Side-chain changes in a nanobody against a response regulator domain

A methionine on the face of a helix marked the middle of this site, with acidic side chains nearby and a proline-containing loop alongside. It belonged to the target, a response regulatory domain-containing protein from Pseudomonadota, and the binder was a nanobody (VHH).

Target sequence: MTRILYVDDEADIREVAQMSLELDPAFEVRTCASGAEGIAEASAWRPDLILLDVMMPGMDGPTTFTRLQEQSETAAIPVVFITARTQAQDVASFHALGARGVIAKPFDPMTLTAQVRDLLNG

Starting nanobody: EVQLLESGGGLVQPGGSLRLSCAASGFTFSSVMDLWVRQAPGKGPEWVSTILGSSGKIYYADSVKGRFTISRDNSKNTLYLQMNSLRAEDTAVYYCAKVLRRRGHRPGLYRGQGTLVTVSS

Predicted starting complex, target first:
Amino acid sequence: MTRILYVDDEADIREVAQMSLELDPAFEVRTCASGAEGIAEASAWRPDLILLDVMMPGMDGPTTFTRLQEQSETAAIPVVFITARTQAQDVASFHALGARGVIAKPFDPMTLTAQVRDLLNG
Amino acid sequence: EVQLLESGGGLVQPGGSLRLSCAASGFTFSSVMDLWVRQAPGKGPEWVSTILGSSGKIYYADSVKGRFTISRDNSKNTLYLQMNSLRAEDTAVYYCAKVLRRRGHRPGLYRGQGTLVTVSS
């Protein structure tokens, strides 16, 4: 089972993401509602990939990613940003932070699993 | 057996309108998501719109926002797509799809056979 952690402050979007990702029987999915919750869960559960919303209240996605990189137990976990901010400058800044990739919001519920597999298949 | 049957497709001029229907039957599972997906000739599938089963919140792809309206009638177990201001690039086979969850199981995706929409002069 491939462990996917989805972090997003919007409950409806978390539900869409979880149901979409669980369509792939190889994925085990957990969701978190905040950056802080996501950091704690990443440390405890050790996901194989984190899908991370950029725009969250309090601790945003980039700050959450930086915190994950500062902890040895989570620093190696690949992170993909989920965001409506997909202009070339924004995407370049996310890659400069070290993100594995970027998925646009709204994402396609039918193809999210394939997008995630492509990013994992390195 | 889960069955989804789309109807309402046809030939329409640019700027015209069509209303698609999707009759659903054969299940007692909760519908987690209702979706419209389309596939243009020679292209891969493209998501169009979603209604969440729990909240009823609605999402649209940017390419159809403001022109298409998804709706459902739970008493008739029917999903609709009202398509207005149609363009040549809307030409595709349109499929309804449902994500259903059986208690204690992972969600499952079900899709109909599709209905063809052609937008041409």

Every structure and outcome here was predicted by a computer model, and none was tested in the laboratory. Each mutant was made from the best design so far, called the baseline, and compared with it. Residues are numbered sequentially along each chain, without an antibody numbering scheme.

1. Ser55→Tyr, in the nanobody's CDR2 loop, was disfavored by the calculation. The serine had made a hydrogen bond to target Asp12, whereas the tyrosine rested against Asp12 and Glu15 without that bond. An aromatic ring was probably a poor substitute for a well-placed hydroxyl beside these carboxylates.

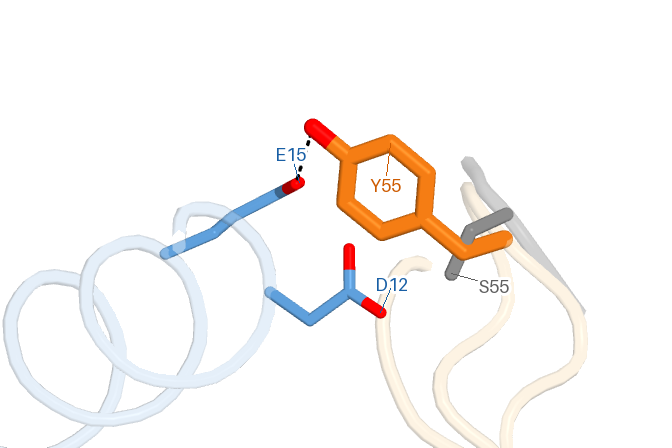
Ser55→Tyr near target Asp12 and Glu15, with the old side chain in gray, the new one in orange and target residues in blue. Each close-up shows one of several predicted models, with close polar atoms joined by dashes; some don't hold up in repeat predictions, and the text doesn't count them.

2. Ser55→Asp brought a large predicted loss. The nanobody could no longer be placed reliably on the target, so its new contacts were unknown. A likely cause was repulsion, since a negative charge had replaced the hydroxyl that bonded to target Asp12.

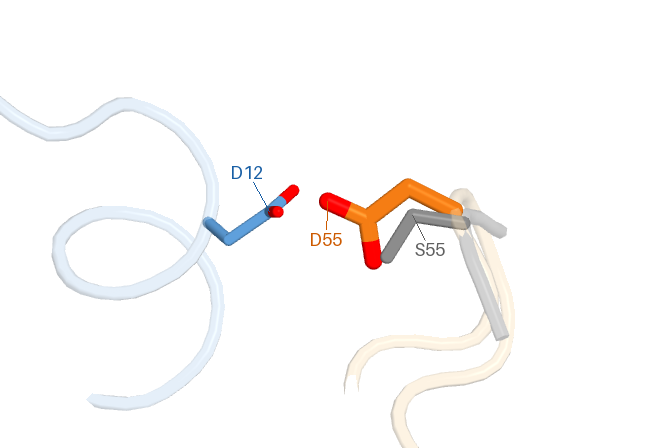
Ser55→Asp, overlaid on the baseline pose beside target Asp12.

3. Val32→Ile in CDR1 and Gly108→Arg in CDR3 were disfavored as a pair. Val32 had leaned on target Met19, and Gly108 had only grazed target Leu23. Both changes added bulk near the helix, but the mutant's position was uncertain and neither could be blamed individually.

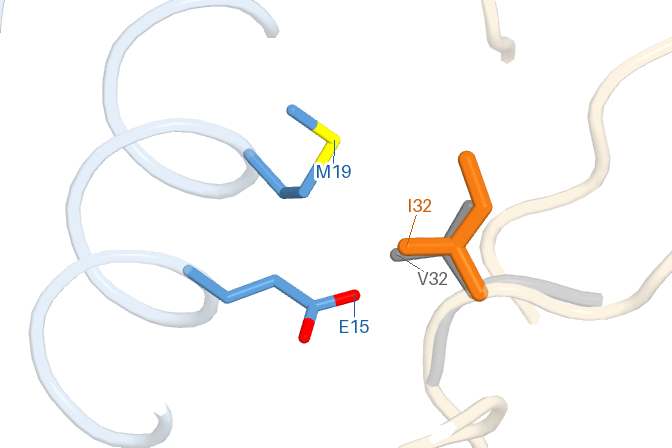
Val32→Ile on the baseline pose, with target Glu15 and Met19.

4. The calculation strongly disfavored Leu52→Lys. This CDR2 leucine had lain against target Asp12 and Val16, and with lysine no dependable arrangement emerged. A positive charge might seem suited to the nearby acids, but the result suggested that nonpolar cover for Val16 mattered more.

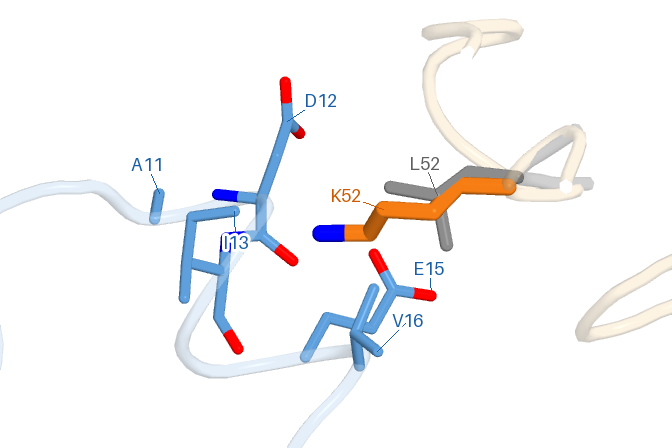
Leu52→Lys on the baseline pose, among target Asp12, Ile13, Glu15 and Val16.

5. Combining Leu35→Trp in CDR1 with Leu52→Asn gave a predicted loss. Leu35 had touched Pro109 and Met110 in the target's loop, while Leu52 had met Asp12 and Val16 on its helix. The mutant complex was too uncertain to interpret. Extra bulk at one position, extra polarity at the other, or both could have been responsible.

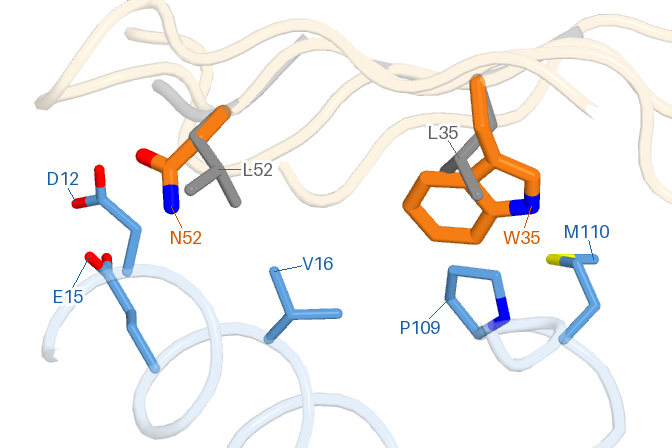
Leu35→Trp and Leu52→Asn on the baseline pose, with target Asp12, Val16, Pro109 and Met110.

6. Arg106→Ser, in CDR3, was disfavored in the prediction. The arginine had hydrogen-bonded to the target backbone at Glu22, Asp24 and Phe27, and had lain along Glu22 and Pro25. Serine was presumably too short to span that stretch, although the mutant yielded no trustworthy structure to confirm it.

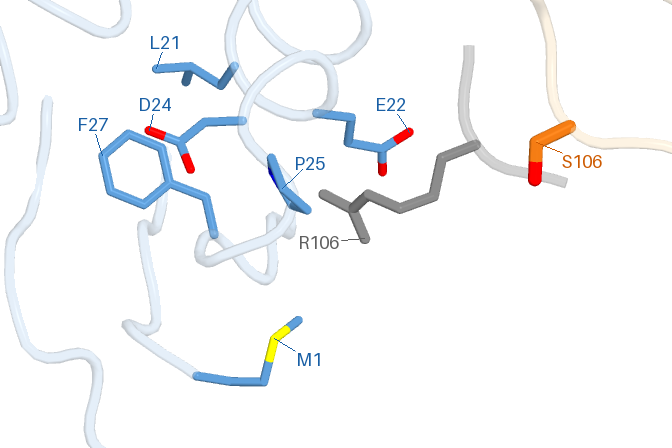
Arg106→Ser on the baseline pose, facing target Glu22, Asp24, Pro25 and Phe27.

7. Leu109→Ile, also in CDR3, produced a large predicted loss. The leucine had sat against target Met110, and its isomer left the nanobody's placement unresolved. Isoleucine branches closer to the backbone, which may have disturbed the loop, but the original contact did not explain so large an effect.

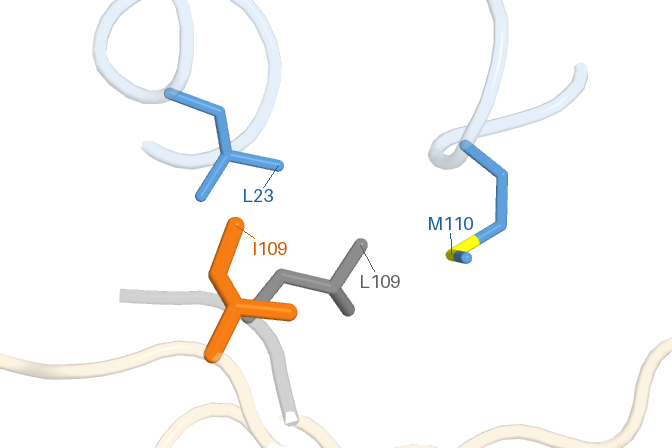
Leu109→Ile on the baseline pose, near target Leu23 and Met110.

8. Val99→Ile in CDR3 was favored by the calculation and replaced the starting design as the baseline. Valine had pressed against target Leu23, while isoleucine only brushed Met19 and Leu23. Elsewhere, nanobody Val32 gained a contact with target Glu15, and nanobody Lys57 lost one with target Asp12. A larger aliphatic group was plausible beside this nonpolar patch, but the contacts did not clearly account for the gain.

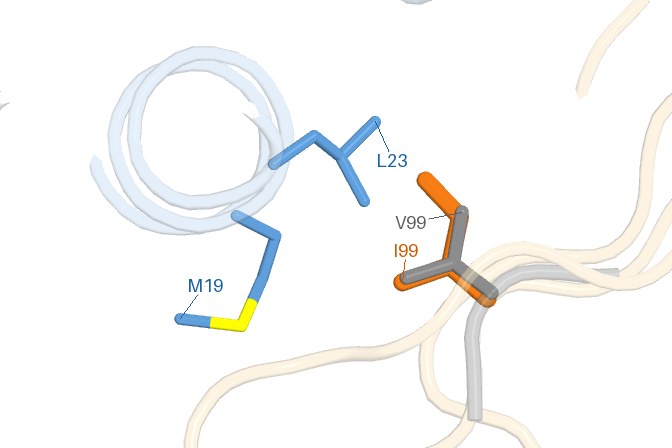
Val99→Ile beside target Met19 and Leu23.

9. Together, Leu35→Tyr and Arg106→Lys were strongly disfavored. In the baseline, Leu35 met target Pro109 and Met110, and Arg106 bonded to the target backbone at Glu22, Asp24 and Phe27. The mutant had no reliable placement. Lysine kept the charge but lacked arginine's broad array of hydrogen-bond donors, though any cost of that could not be separated from the tyrosine's.

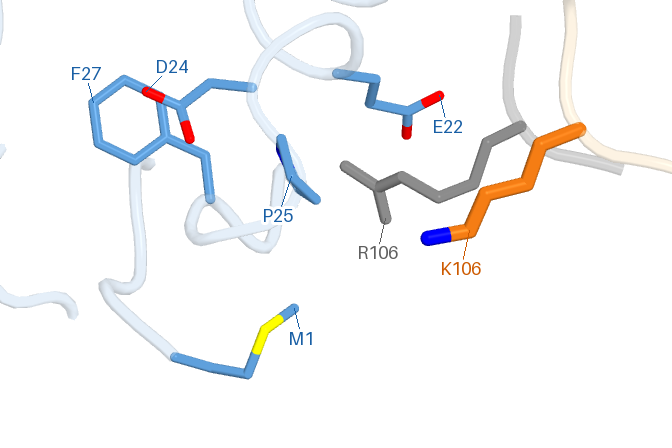
Arg106→Lys on the baseline pose, with target Glu22, Asp24, Pro25 and Phe27.

10. Pro107→Trp led to a large predicted loss. This CDR3 proline had nestled against target Met19 and Glu22, and the model could not settle on a complex with tryptophan there. The change probably removed a useful restraint on the loop, added more bulk than would fit, or both.

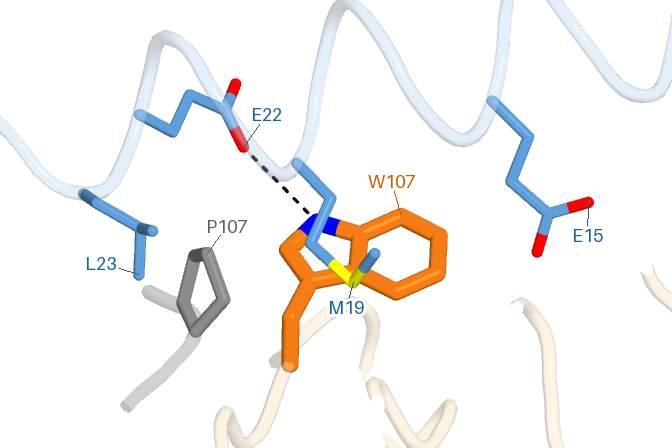
Pro107→Trp with target Glu15, Met19, Glu22 and Leu23.

11. The calculation disfavored Arg101→Asn in CDR3. Arginine had reached target Met19, whereas asparagine kept no consistent contact with the target. The shorter, neutral side chain apparently could not bridge the gap to this acid-rich helix.

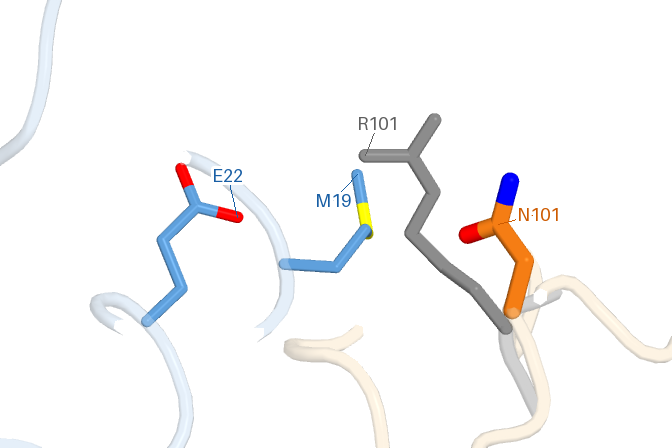
Arg101→Asn near target Met19 and Glu22.

12. Pro107→Phe was heavily disfavored. Proline's fit against target Met19 and Glu22 gave way to an uncertain complex, as it had with tryptophan. The two aromatic replacements together suggested that this position suited a compact, rigid residue.

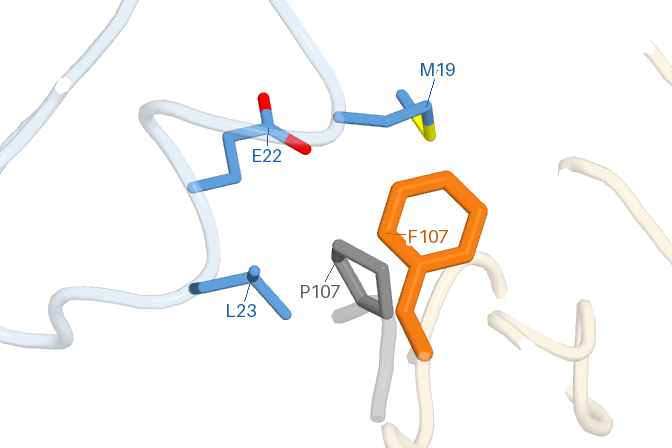
Pro107→Phe on the baseline pose, beside target Met19, Glu22 and Leu23.

13. Leu35→Tyr on its own caused a large predicted loss. Tyrosine kept leucine's contact with target Met110 but lost the one with Pro109, and nanobody Leu109 also came away from Met110. The ring seemed to upset a closely fitted nonpolar cluster. This change could therefore have accounted for the loss in mutant 9, leaving the effect of Arg106→Lys unknown.

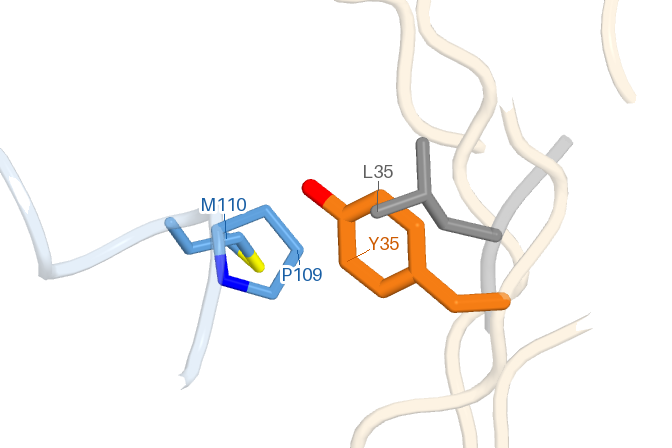
Leu35→Tyr with target Pro109 and Met110.

14. Tyr59→Trp in CDR2 gave a large predicted gain and joined Ile99 in the baseline. Tyrosine had contacted target Ile13, while tryptophan also reached Asp12, Val16 and Pro106. Its broader ring probably helped by spanning the target's helix and loop. Around it, nanobody Ser31, Leu52 and Lys57 picked up contacts with target Met19, Glu15 and Asp12, respectively, while nanobody Val32 lost touch with Glu15 and Met19.

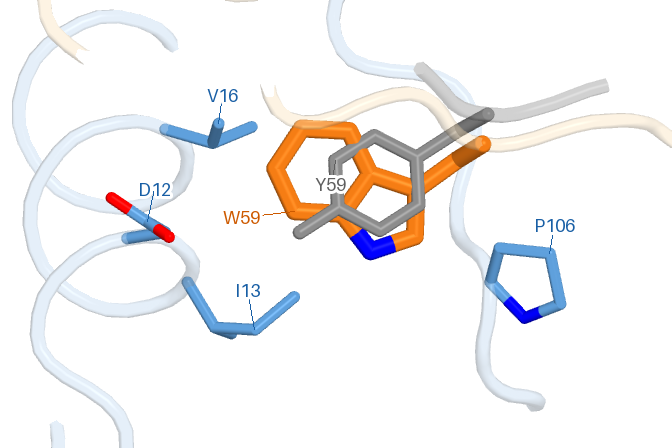
Tyr59→Trp among target Asp12, Ile13, Val16 and Pro106.

15. Ser31→Gly in CDR1 was about neutral in the calculation, and the baseline kept its serine. That residue had rested on target Met19, which glycine only skimmed. The contact appeared to contribute little, perhaps because other nanobody residues also covered the methionine.

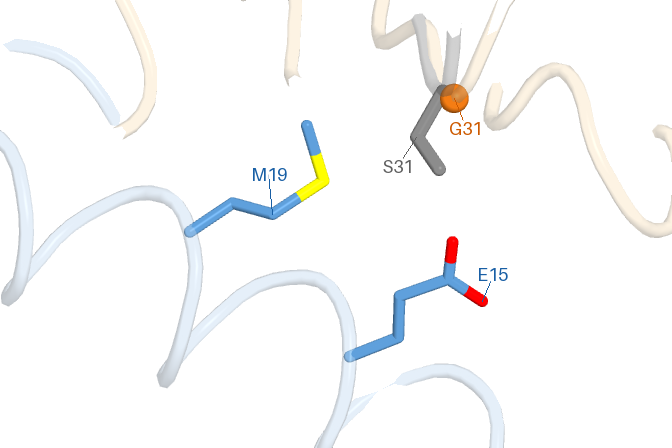
Ser31→Gly near target Glu15 and Met19.

16. Pairing Trp59→Tyr with Arg101→Glu resulted in a large predicted loss. Trp59 had spanned target Asp12, Ile13, Val16 and Pro106, and in this baseline Arg101 both touched target Met19 and formed a salt bridge with Glu22. The mutant could not be positioned with confidence. It undid the earlier gain at position 59 and put an acid where it could repel Glu22, so both changes may have contributed.

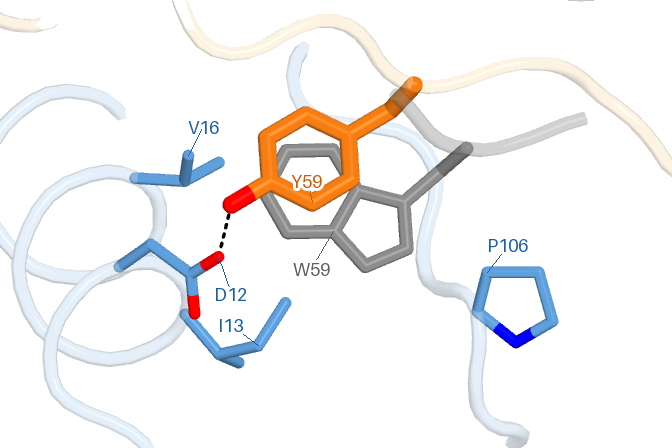
Trp59→Tyr on the baseline pose, with target Asp12, Ile13, Val16 and Pro106.

17. Met33→Val in CDR1, made with Arg101→Lys, was favored by the calculation, and both changes were kept. Valine retained methionine's contacts with target Val16 and Met19 but no longer reached Pro109. Lysine preserved the salt bridge to target Glu22 while giving up Met19, and nanobody Leu109 gained a contact with target Leu23. The smaller side chains may have let their neighbors settle better, but neither change could be credited alone.

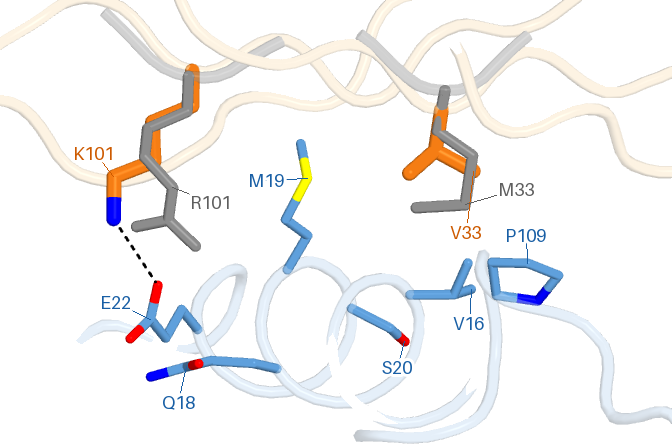
Met33→Val and Arg101→Lys with target Val16, Met19, Glu22 and Pro109.

Mutant 17 was the best design overall, and the calculation strongly favored it over the start. It carried Met33→Val, Tyr59→Trp, Val99→Ile and Arg101→Lys, and its interface was predicted with confidence.

Final nanobody: EVQLLESGGGLVQPGGSLRLSCAASGFTFSSVVDLWVRQAPGKGPEWVSTILGSSGKIWYADSVKGRFTISRDNSKNTLYLQMNSLRAEDTAVYYCAKILKRRGHRPGLYRGQGTLVTVSS

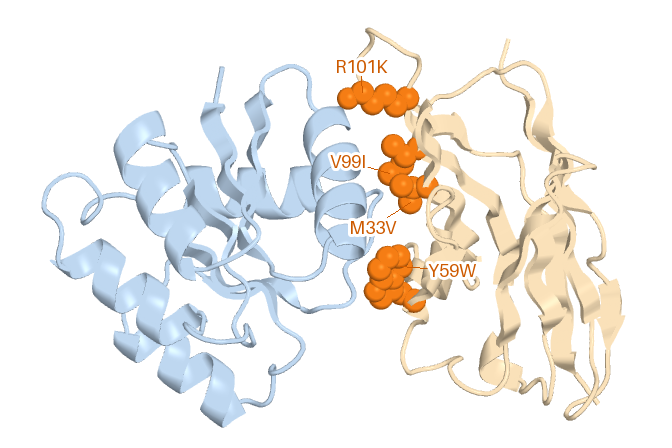
The final complex, with the target in pale blue, the nanobody in pale orange and the side chains that differ from the start as orange spheres.

Against this target, the predictions favored a closely fitted nonpolar center. Tryptophan at nanobody position 59, spanning the target's helix and Pro106, gave the clearest gain from a single change. Nanobody Val33, Leu52, Ile99 and Pro107 covered the helix around target Val16, Met19 and Leu23, while Leu35, Leu109 and the unvaried framework residue Trp47 met the loop around target Pro109 and Met110.

At the edges, the favored design matched the target's acids and backbone with hydrogen-bond donors. Nanobody Ser55 bonded to target Asp12, and the unvaried Ser54 to Glu15. A long, positive side chain at nanobody position 101 paired with target Glu22, and nanobody Arg106 held the target backbone at the end of the helix.

The predictions argued against aromatic rings at nanobody positions 35 and 107, lysine at 52, tyrosine or aspartate at 55, isoleucine at 109, and short neutral residues at 101 and 106. They favored added bulk only in particular places, with aliphatic side chains over most of the center and hydroxyls or positive charges facing the acidic rim.